Q: A methionine set between an isoleucine and a lysine marks this site on the target, a STAS domain-containing protein from Planctomycetota.
Target sequence: MAIKYHYLRVKDVQDVVVAEFIQSSILDETAIDRVGKEFEQLILEAATAKKLLLNFRAIEYMSSAMIGKLILLNKNCKNAKIKFKVCNVTGNILEVFQIMKIGKVIDIQKDEKSAIAAFSGPSIGKWFGLS
Starting minibinder: DSQYNIARALAGISFRGSPEDREELADILREYADRLDDLSPEEEDEFLRRVSAIDPEMGPVFAELFELRRQ

Structure prediction before any mutation:
Amino acid sequence: MAIKYHYLRVKDVQDVVVAEFIQSSILDETAIDRVGKEFEQLILEAATAKKLLLNFRAIEYMSSAMIGKLILLNKNCKNAKIKFKVCNVTGNILEVFQIMKIGKVIDIQKDEKSAIAAFSGPSIGKWFGLS
Amino acid sequence: DSQYNIARALAGISFRGSPEDREELADILREYADRLDDLSPEEEDEFLRRVSAIDPEMGPVFAELFELRRQ
Repeated sequence: MAIKYHYLRVKDVQDVVVAEFIQSSILDETAIDRVGKEFEQLILEAATAKKLLLNFRAIEYMSSAMIGKLILLNKNCKNAKIKFKVCNVTGNILEVFQIMKIGKVIDIQKDEKSAIAAFSGPSIGKWFGLS
Repeated sequence: DSQYNIARALAGISFRGSPEDREELADILREYADRLDDLSPEEEDEFLRRVSAIDPEMGPVFAELFELRRQ
């Protein structure tokens, strides 16, 4: 039975749970609290695959409260041993994340394709030196 | 450089305070700039007090970032 998301669209891509915001801004306090609840649901969705990607493609504007929800999601992923990445953070939001040094705490990837590839690292080729 | 872009970057953040509060936050961030990941505990406390006075929601965000970086 699928969990109903209001602010996120959730899919599986190559064994990664991918959540994407569907609105360009989420500024109302009640909406931000709901996103927090949906983030808790994402932890449950990623419990088996242990890989979660949050895609910011739609987001053009956000609040400090939403940044707080993002940091909490990162902390909860660490506690649950879920690899967590974000992607498509651009424009002024990316600059704010750089100023706040969020990239030292959260893995920020350029786009969804790069992020998906980053969950899968080279292992056999480099280890053995053979191909 | 990060200092050059701070006021422009803050335009991407919804802000409960006045436009003057946004400029005051930008001034604080310019003052600390790249040192934000190199602050002593005393400097962190002072920074958090100043930011929280302007935006009560942003203060806790920075506090958690400082804590997570220490791990």
How is each step judged?

A: Against the incumbent, the best design so far. Structures and outcomes alike come from computation, with no experiment behind them. Changed residues are always the binder's, and the partners they touch, such as that methionine, M100, are the target's.

Q: In helix 1, A9 rests on E95 and V96, while loop residue L36 grazes I99. Would A to K at position 9 with L to V at 36 be a predicted gain or loss?

A: A loss. K9 trades V96 for I99 and forms no salt bridge with E95; V36 meets K101. Lysine may be too long here.

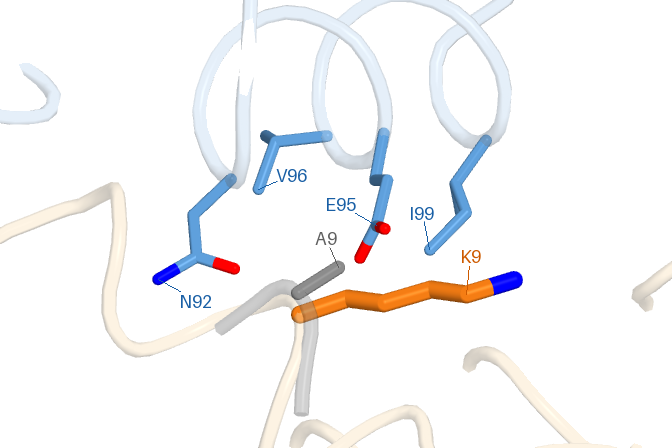
A to K at 9 near target E95, V96 and I99, with the old side chain gray, the new orange and the target blue. Dashes in these pictures mark polar contacts in a single prediction; only those that persist from model to model count as bonds in the text.

Q: What is the predicted impact of A to H at position 9, L to D at 29 and E to Y at 64? L29, in helix 2, touches I99; E64, in helix 4, touches I71 and pairs with K75.

A: Strongly negative. No reliable pose emerges. A charge against greasy I99 is one possible cause.

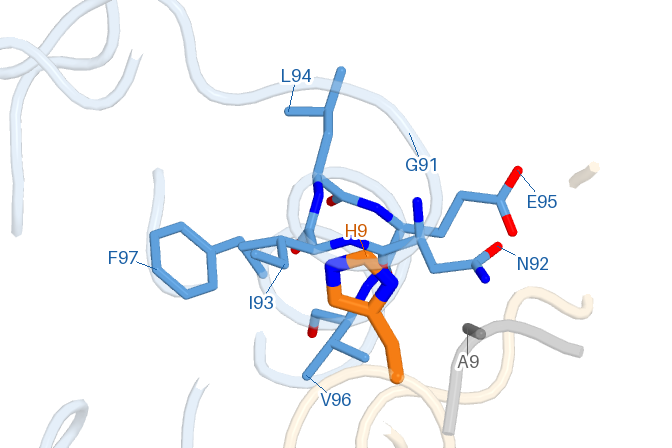
A to H at 9, overlaid on the earlier pose, near target E95 and V96.

Q: R8's backbone hydrogen-bonds to N92, and loop residue D55 bonds to S64. With R to E at position 8 and D to W at 55, is predicted binding worse?

A: No, comparable. W55 leans on target S64, and E8 keeps the backbone bond, which needs no particular side chain.

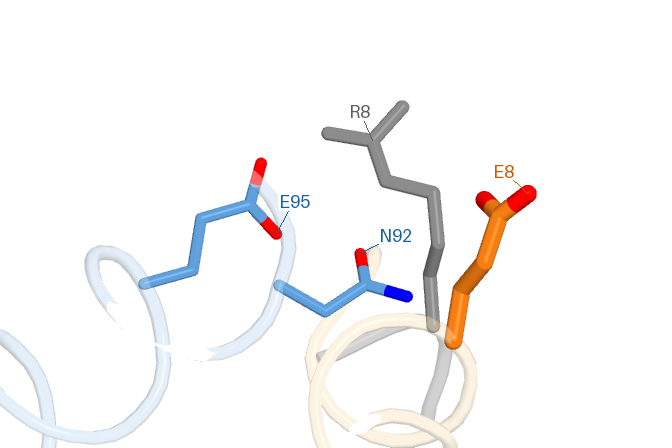
R to E at 8 near target N92 and E95.

Q: N5 grazes E95, I6 touches I99, and loop residue S14 touches L27 and S63 while bonding backbone to backbone with M62. Would N to I at position 5, I to V at 6 and S to V at 14 be a predicted gain or loss?

A: Neither one. I5 takes up I99 as V6 retreats, perhaps an even trade. V14 retains the backbone bond.

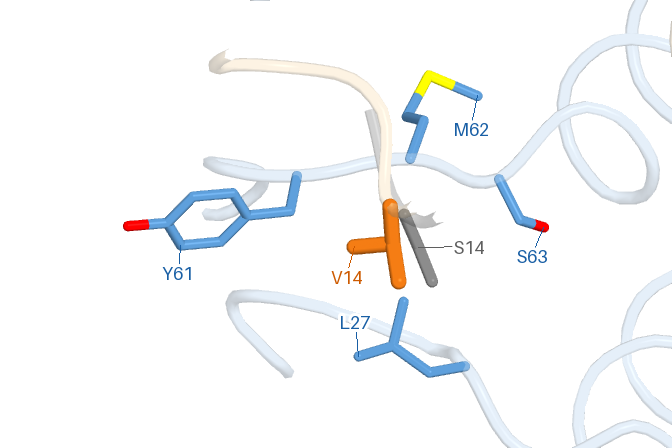
S to V at 14 near target L27, M62 and S63.

Q: R69, in helix 4, bonds to M100's backbone and touches K104. How would you describe R to H at position 69 with E to S at 64, the K75 partner?

A: Negligible for binding, most likely. H69 meets V105 and S64 hardly reaches I71. The lost polar links appear dispensable.

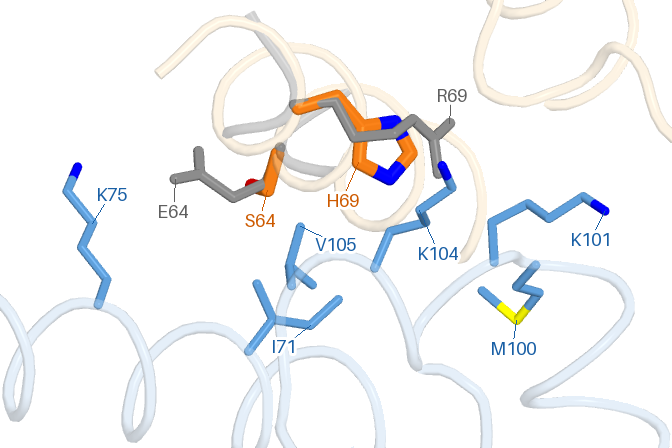
R to H at 69 and E to S at 64 near target I71, K75 and M100.

Q: V61, in helix 4, rests on M100. Is V to A at position 61 with E to L at 64, beside I71 and K75, predicted to bind worse?

A: No, far better, and it becomes the incumbent. Binder L64 covers I71 and L72, A61 makes only light contact, and binder E67 takes over K75. A smaller residue may let the helix settle while leucine buries greasy surface, but their shares are unknown.

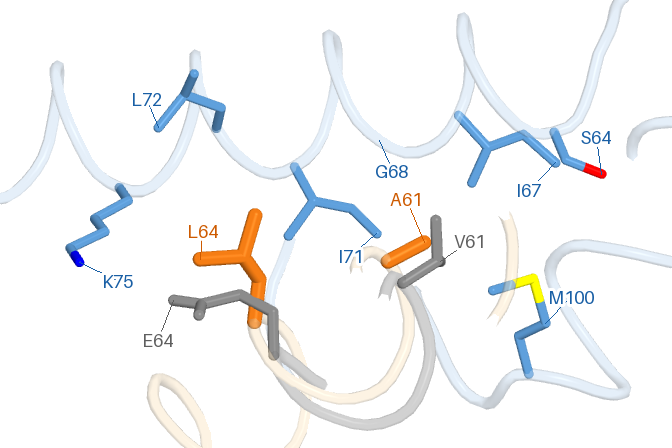
V to A at 61 and E to L at 64 near target I71, L72 and M100.

Q: Loop residue D37 pairs with K104. In helix 4, E67 pairs with K75, and L65 nestles among I71, M100, I102 and V105. Would D to N at position 37, L to H at 65 and E to F at 67 be a predicted gain or loss?

A: A large loss, with no dependable pose. Removing acids and putting a polar ring into a hydrophobic hollow could both hurt.

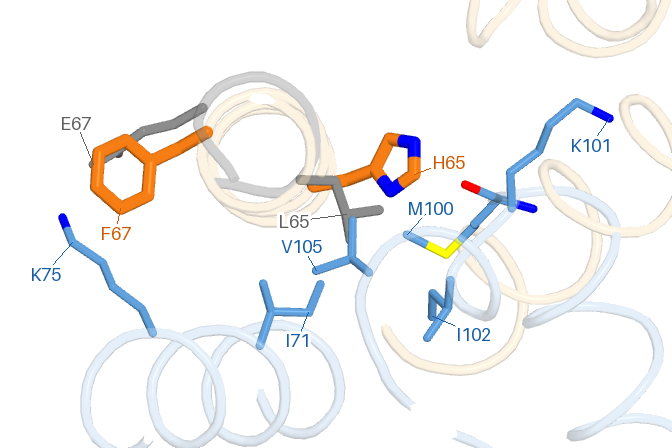
L to H at 65 and E to F at 67, overlaid on the earlier pose, near target K75 and M100.

Q: What impact is expected from A to H at position 9, S to Y at 14, D to E at 37 and E to L at 57? The old residues touch E95, the M62 loop, K104 and, from helix 4, target S64 and A65, respectively.

A: Negative. H9 bonds to N92, E37 switches to K101, and L57 keeps the same partners. But the backbone bonds from binder positions 12 and 14 to M62 vanish, suggesting tyrosine crowds that loop.

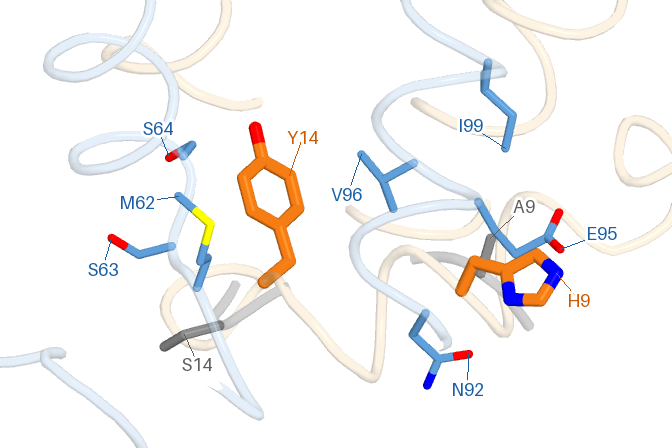
S to Y at 14 and A to H at 9 near target M62 and E95.

Q: In helix 1, R8 and A11 graze N92; L65 fills its hollow and R69 grazes V105. Is predicted binding worse with R to Y at position 8, A to S at 11, L to W at 65 and R to I at 69?

A: Yes, worse, although Y8 and S11 engage N92 and I69 meets V105. W65 bonds to the target backbone but leaves I71 and I102, so it probably fits the hollow poorly.

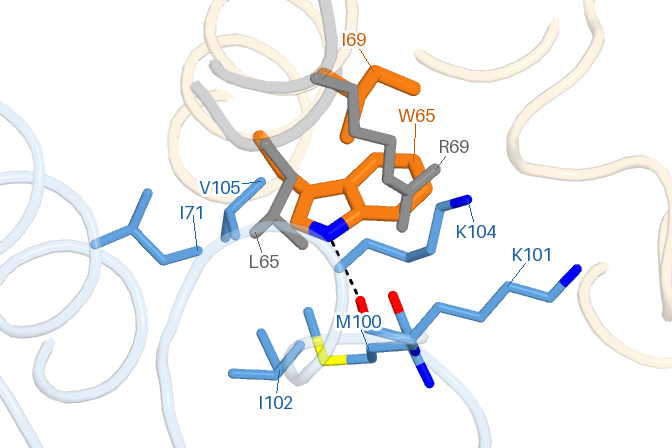
L to W at 65 and R to I at 69 near target I71, I102 and V105.

Q: Would L to W at position 29, E to W at 57, A to N at 61 and E to Y at 67 be a predicted gain or loss? These face I99, target S64 and A65, the M100 patch, and K75, respectively.

A: A large loss. The tryptophans keep the same partners, but Y67 abandons K75. N61 bonds to target S64's backbone and presses on I71, possibly lifting the helix, since binder L64 loses L72.

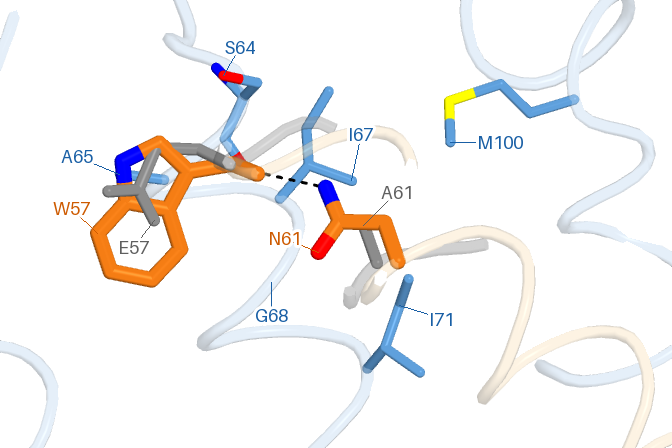
A to N at 61 and E to W at 57 near target S64, A65 and I71.

Q: N5 has no steady partner, E57 lies on target S64 and A65, and L68, in helix 4, touches K75 and V105. What impact is expected from N to R at position 5, E to A at 57 and L to E at 68?

A: Negligible. R5 only brushes E95, and A57 keeps the same partners. E68 adds a salt bridge to K78, perhaps offset by binder L64 leaving L72.

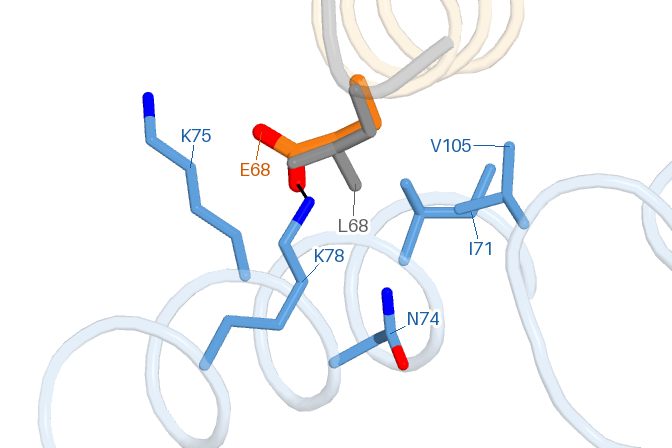
L to E at 68 near target K75, K78 and V105.

Q: S14 holds the M62 backbone, and F62, in helix 4, rests on M100. Is S to F at position 14 with F to L at 62 predicted to bind worse?

A: Yes, far worse. Binder L62 still reaches M100, but F14 has no steady contact. The ring plausibly dislodges the loop.

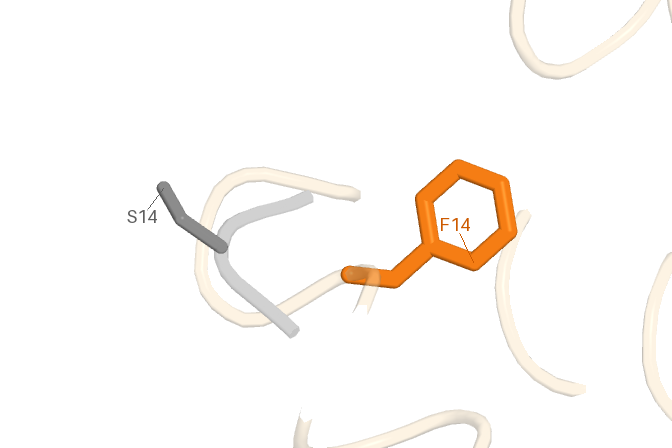
S to F at 14, old binder overlaid on the new pose, with no target residue close enough to draw.

Q: R8 grazes N92, and L64 covers I71 and L72. Would R to K at position 8 with L to M at 64 be a predicted gain or loss?

A: Neither one. K8 also grazes N92, and M64 adds target G68 to leucine's partners. Both changes preserve the chemistry.

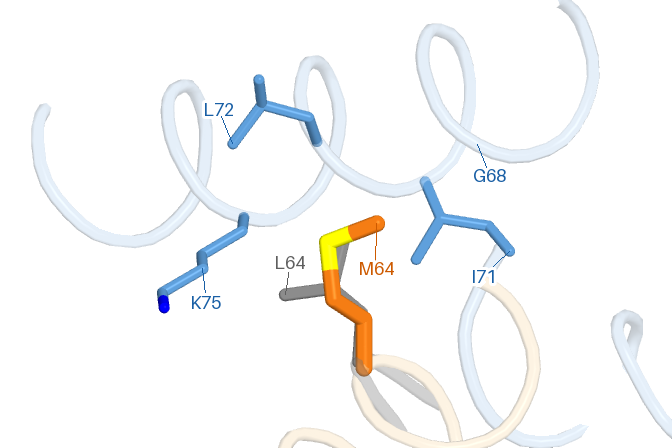
L to M at 64 near target G68, I71 and L72.

Q: I6 and L29 touch I99, S14 holds M62, and loop residue R16 grazes target L27 and E29. What impact is expected from I to L at position 6, S to W at 14, R to M at 16 and L to W at 29?

A: Strongly negative. L6 and W29 keep I99, and M16 touches nothing steadily. W14 shifts to target I67, V96 and M100, and both backbone bonds to M62 go, again suggesting too much bulk.

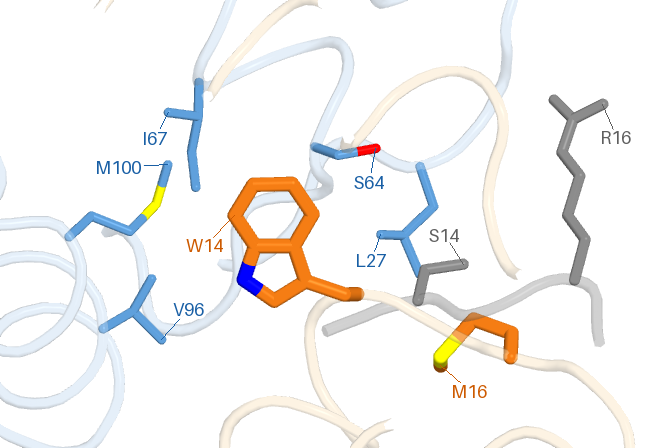
S to W at 14 and R to M at 16, old binder overlaid on the new pose, near target L27 and V96.

Q: N5 is unpartnered, A33 in helix 2 grazes K101, and L68 touches K75 and V105. Is predicted binding worse with N to R at position 5, A to Q at 33 and L to E at 68?

A: No, better, making this the incumbent. R5 pairs with E95 and E68 with K78, while Q33 merely brushes K101. Matched charges probably help, yet the same two changes gave no gain alongside A57, so keeping binder E57 or adding Q33 seems to matter.

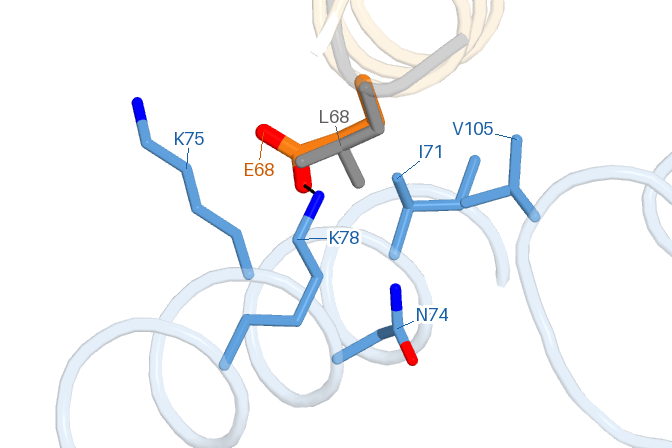
L to E at 68 near target K75, K78 and V105.

Q: G12, ending helix 1, bonds to M62's backbone. In the loops, I13 touches V96 and D34 pairs with K101; R69 grazes K101 and V105. Would G to A at position 12, I to V at 13, D to P at 34 and R to F at 69 be a predicted gain or loss?

A: A gain, and all four carry forward. A12 keeps its bond and adds N92 and I93, V13 adds target I67, and P34's backbone bonds to K101. F69 lies against K101, K104 and V105, and binder Q33 now bonds to I99's backbone. Snugger packing is the likely shared benefit.

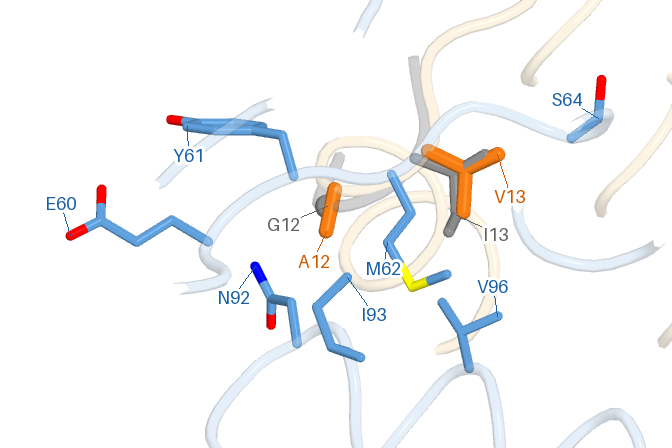
G to A at 12 and I to V at 13 near target M62, I93 and V96.

Q: Y4, near the binder's start, has no steady partner, and M58, in helix 4, touches target S64. What impact is expected from Y to E at position 4 and M to L at 58?

A: Negligible. E4 stays unengaged, and leucine apparently does methionine's job against S64.

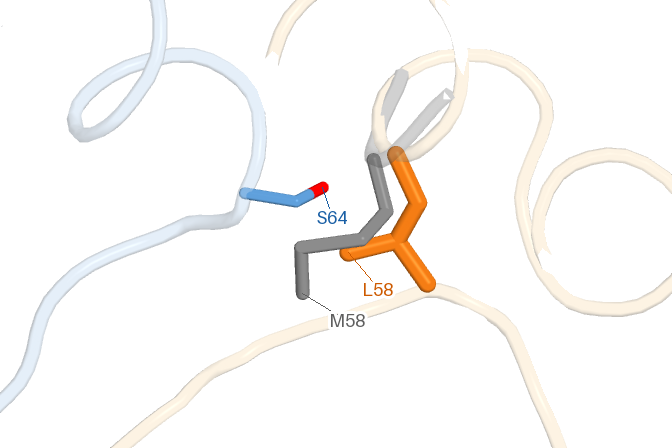
M to L at 58 beside target S64.

Q: In the loops, F15 grazes target S64 and S40 has no steady partner. Is F to P at position 15 with S to T at 40 predicted to bind worse?

A: No, comparable. P15 takes over L27 and T40 stays free. Binder S14 loses its M62 bond, but V13 gains a backbone bond to target S64, which may compensate.

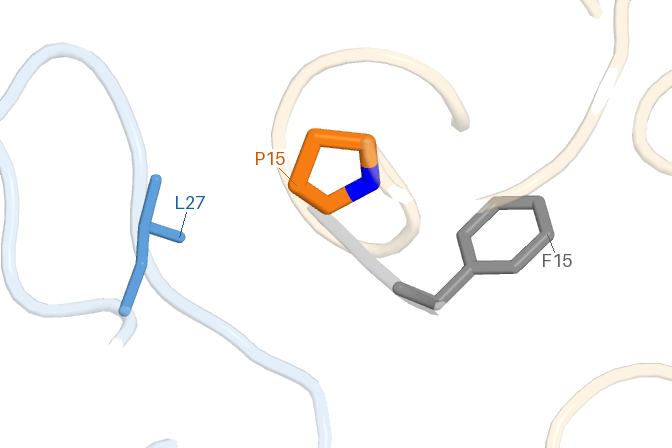
F to P at 15, old binder overlaid on the new pose, beside target L27.

Q: Which design is best overall?

A: The one that introduces A12, V13, P34 and F69, while inheriting R5, Q33, A61, L64 and E68. It has a confidently modelled interface and is predicted to bind far better than the start.
Final sequence: DSQYRIARALAAVSFRGSPEDREELADILREYQPRLDDLSPEEEDEFLRRVSAIDPEMGPAFALLFEEFRQ

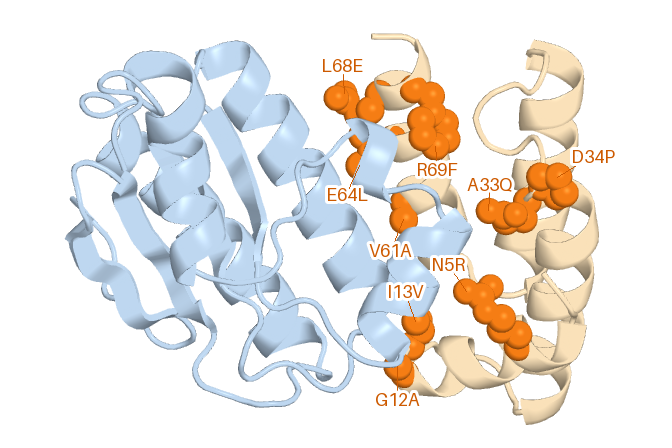
The final complex, target pale blue and binder pale orange, with side chains that differ from the start as orange spheres.

Q: What does this target want from a binder?

A: The predictions favor hydrophobic cover over target I71, I99, M100 and I102: leucine at binder positions 29 and 65, phenylalanine at 62, and leucine or methionine at 64, with a small alanine at 61. Compact residues at 9 and 12 to 14 suit backbone pairing with target M62. Around the rim, they favor acids at 37, 67 and 68 facing target lysines, arginine at 5 facing E95, and phenylalanine at 69 against V105. They disfavor aromatics at 14 and 65, larger residues at 9, and losing the acid at 67, though each of those is seen only alongside other changes.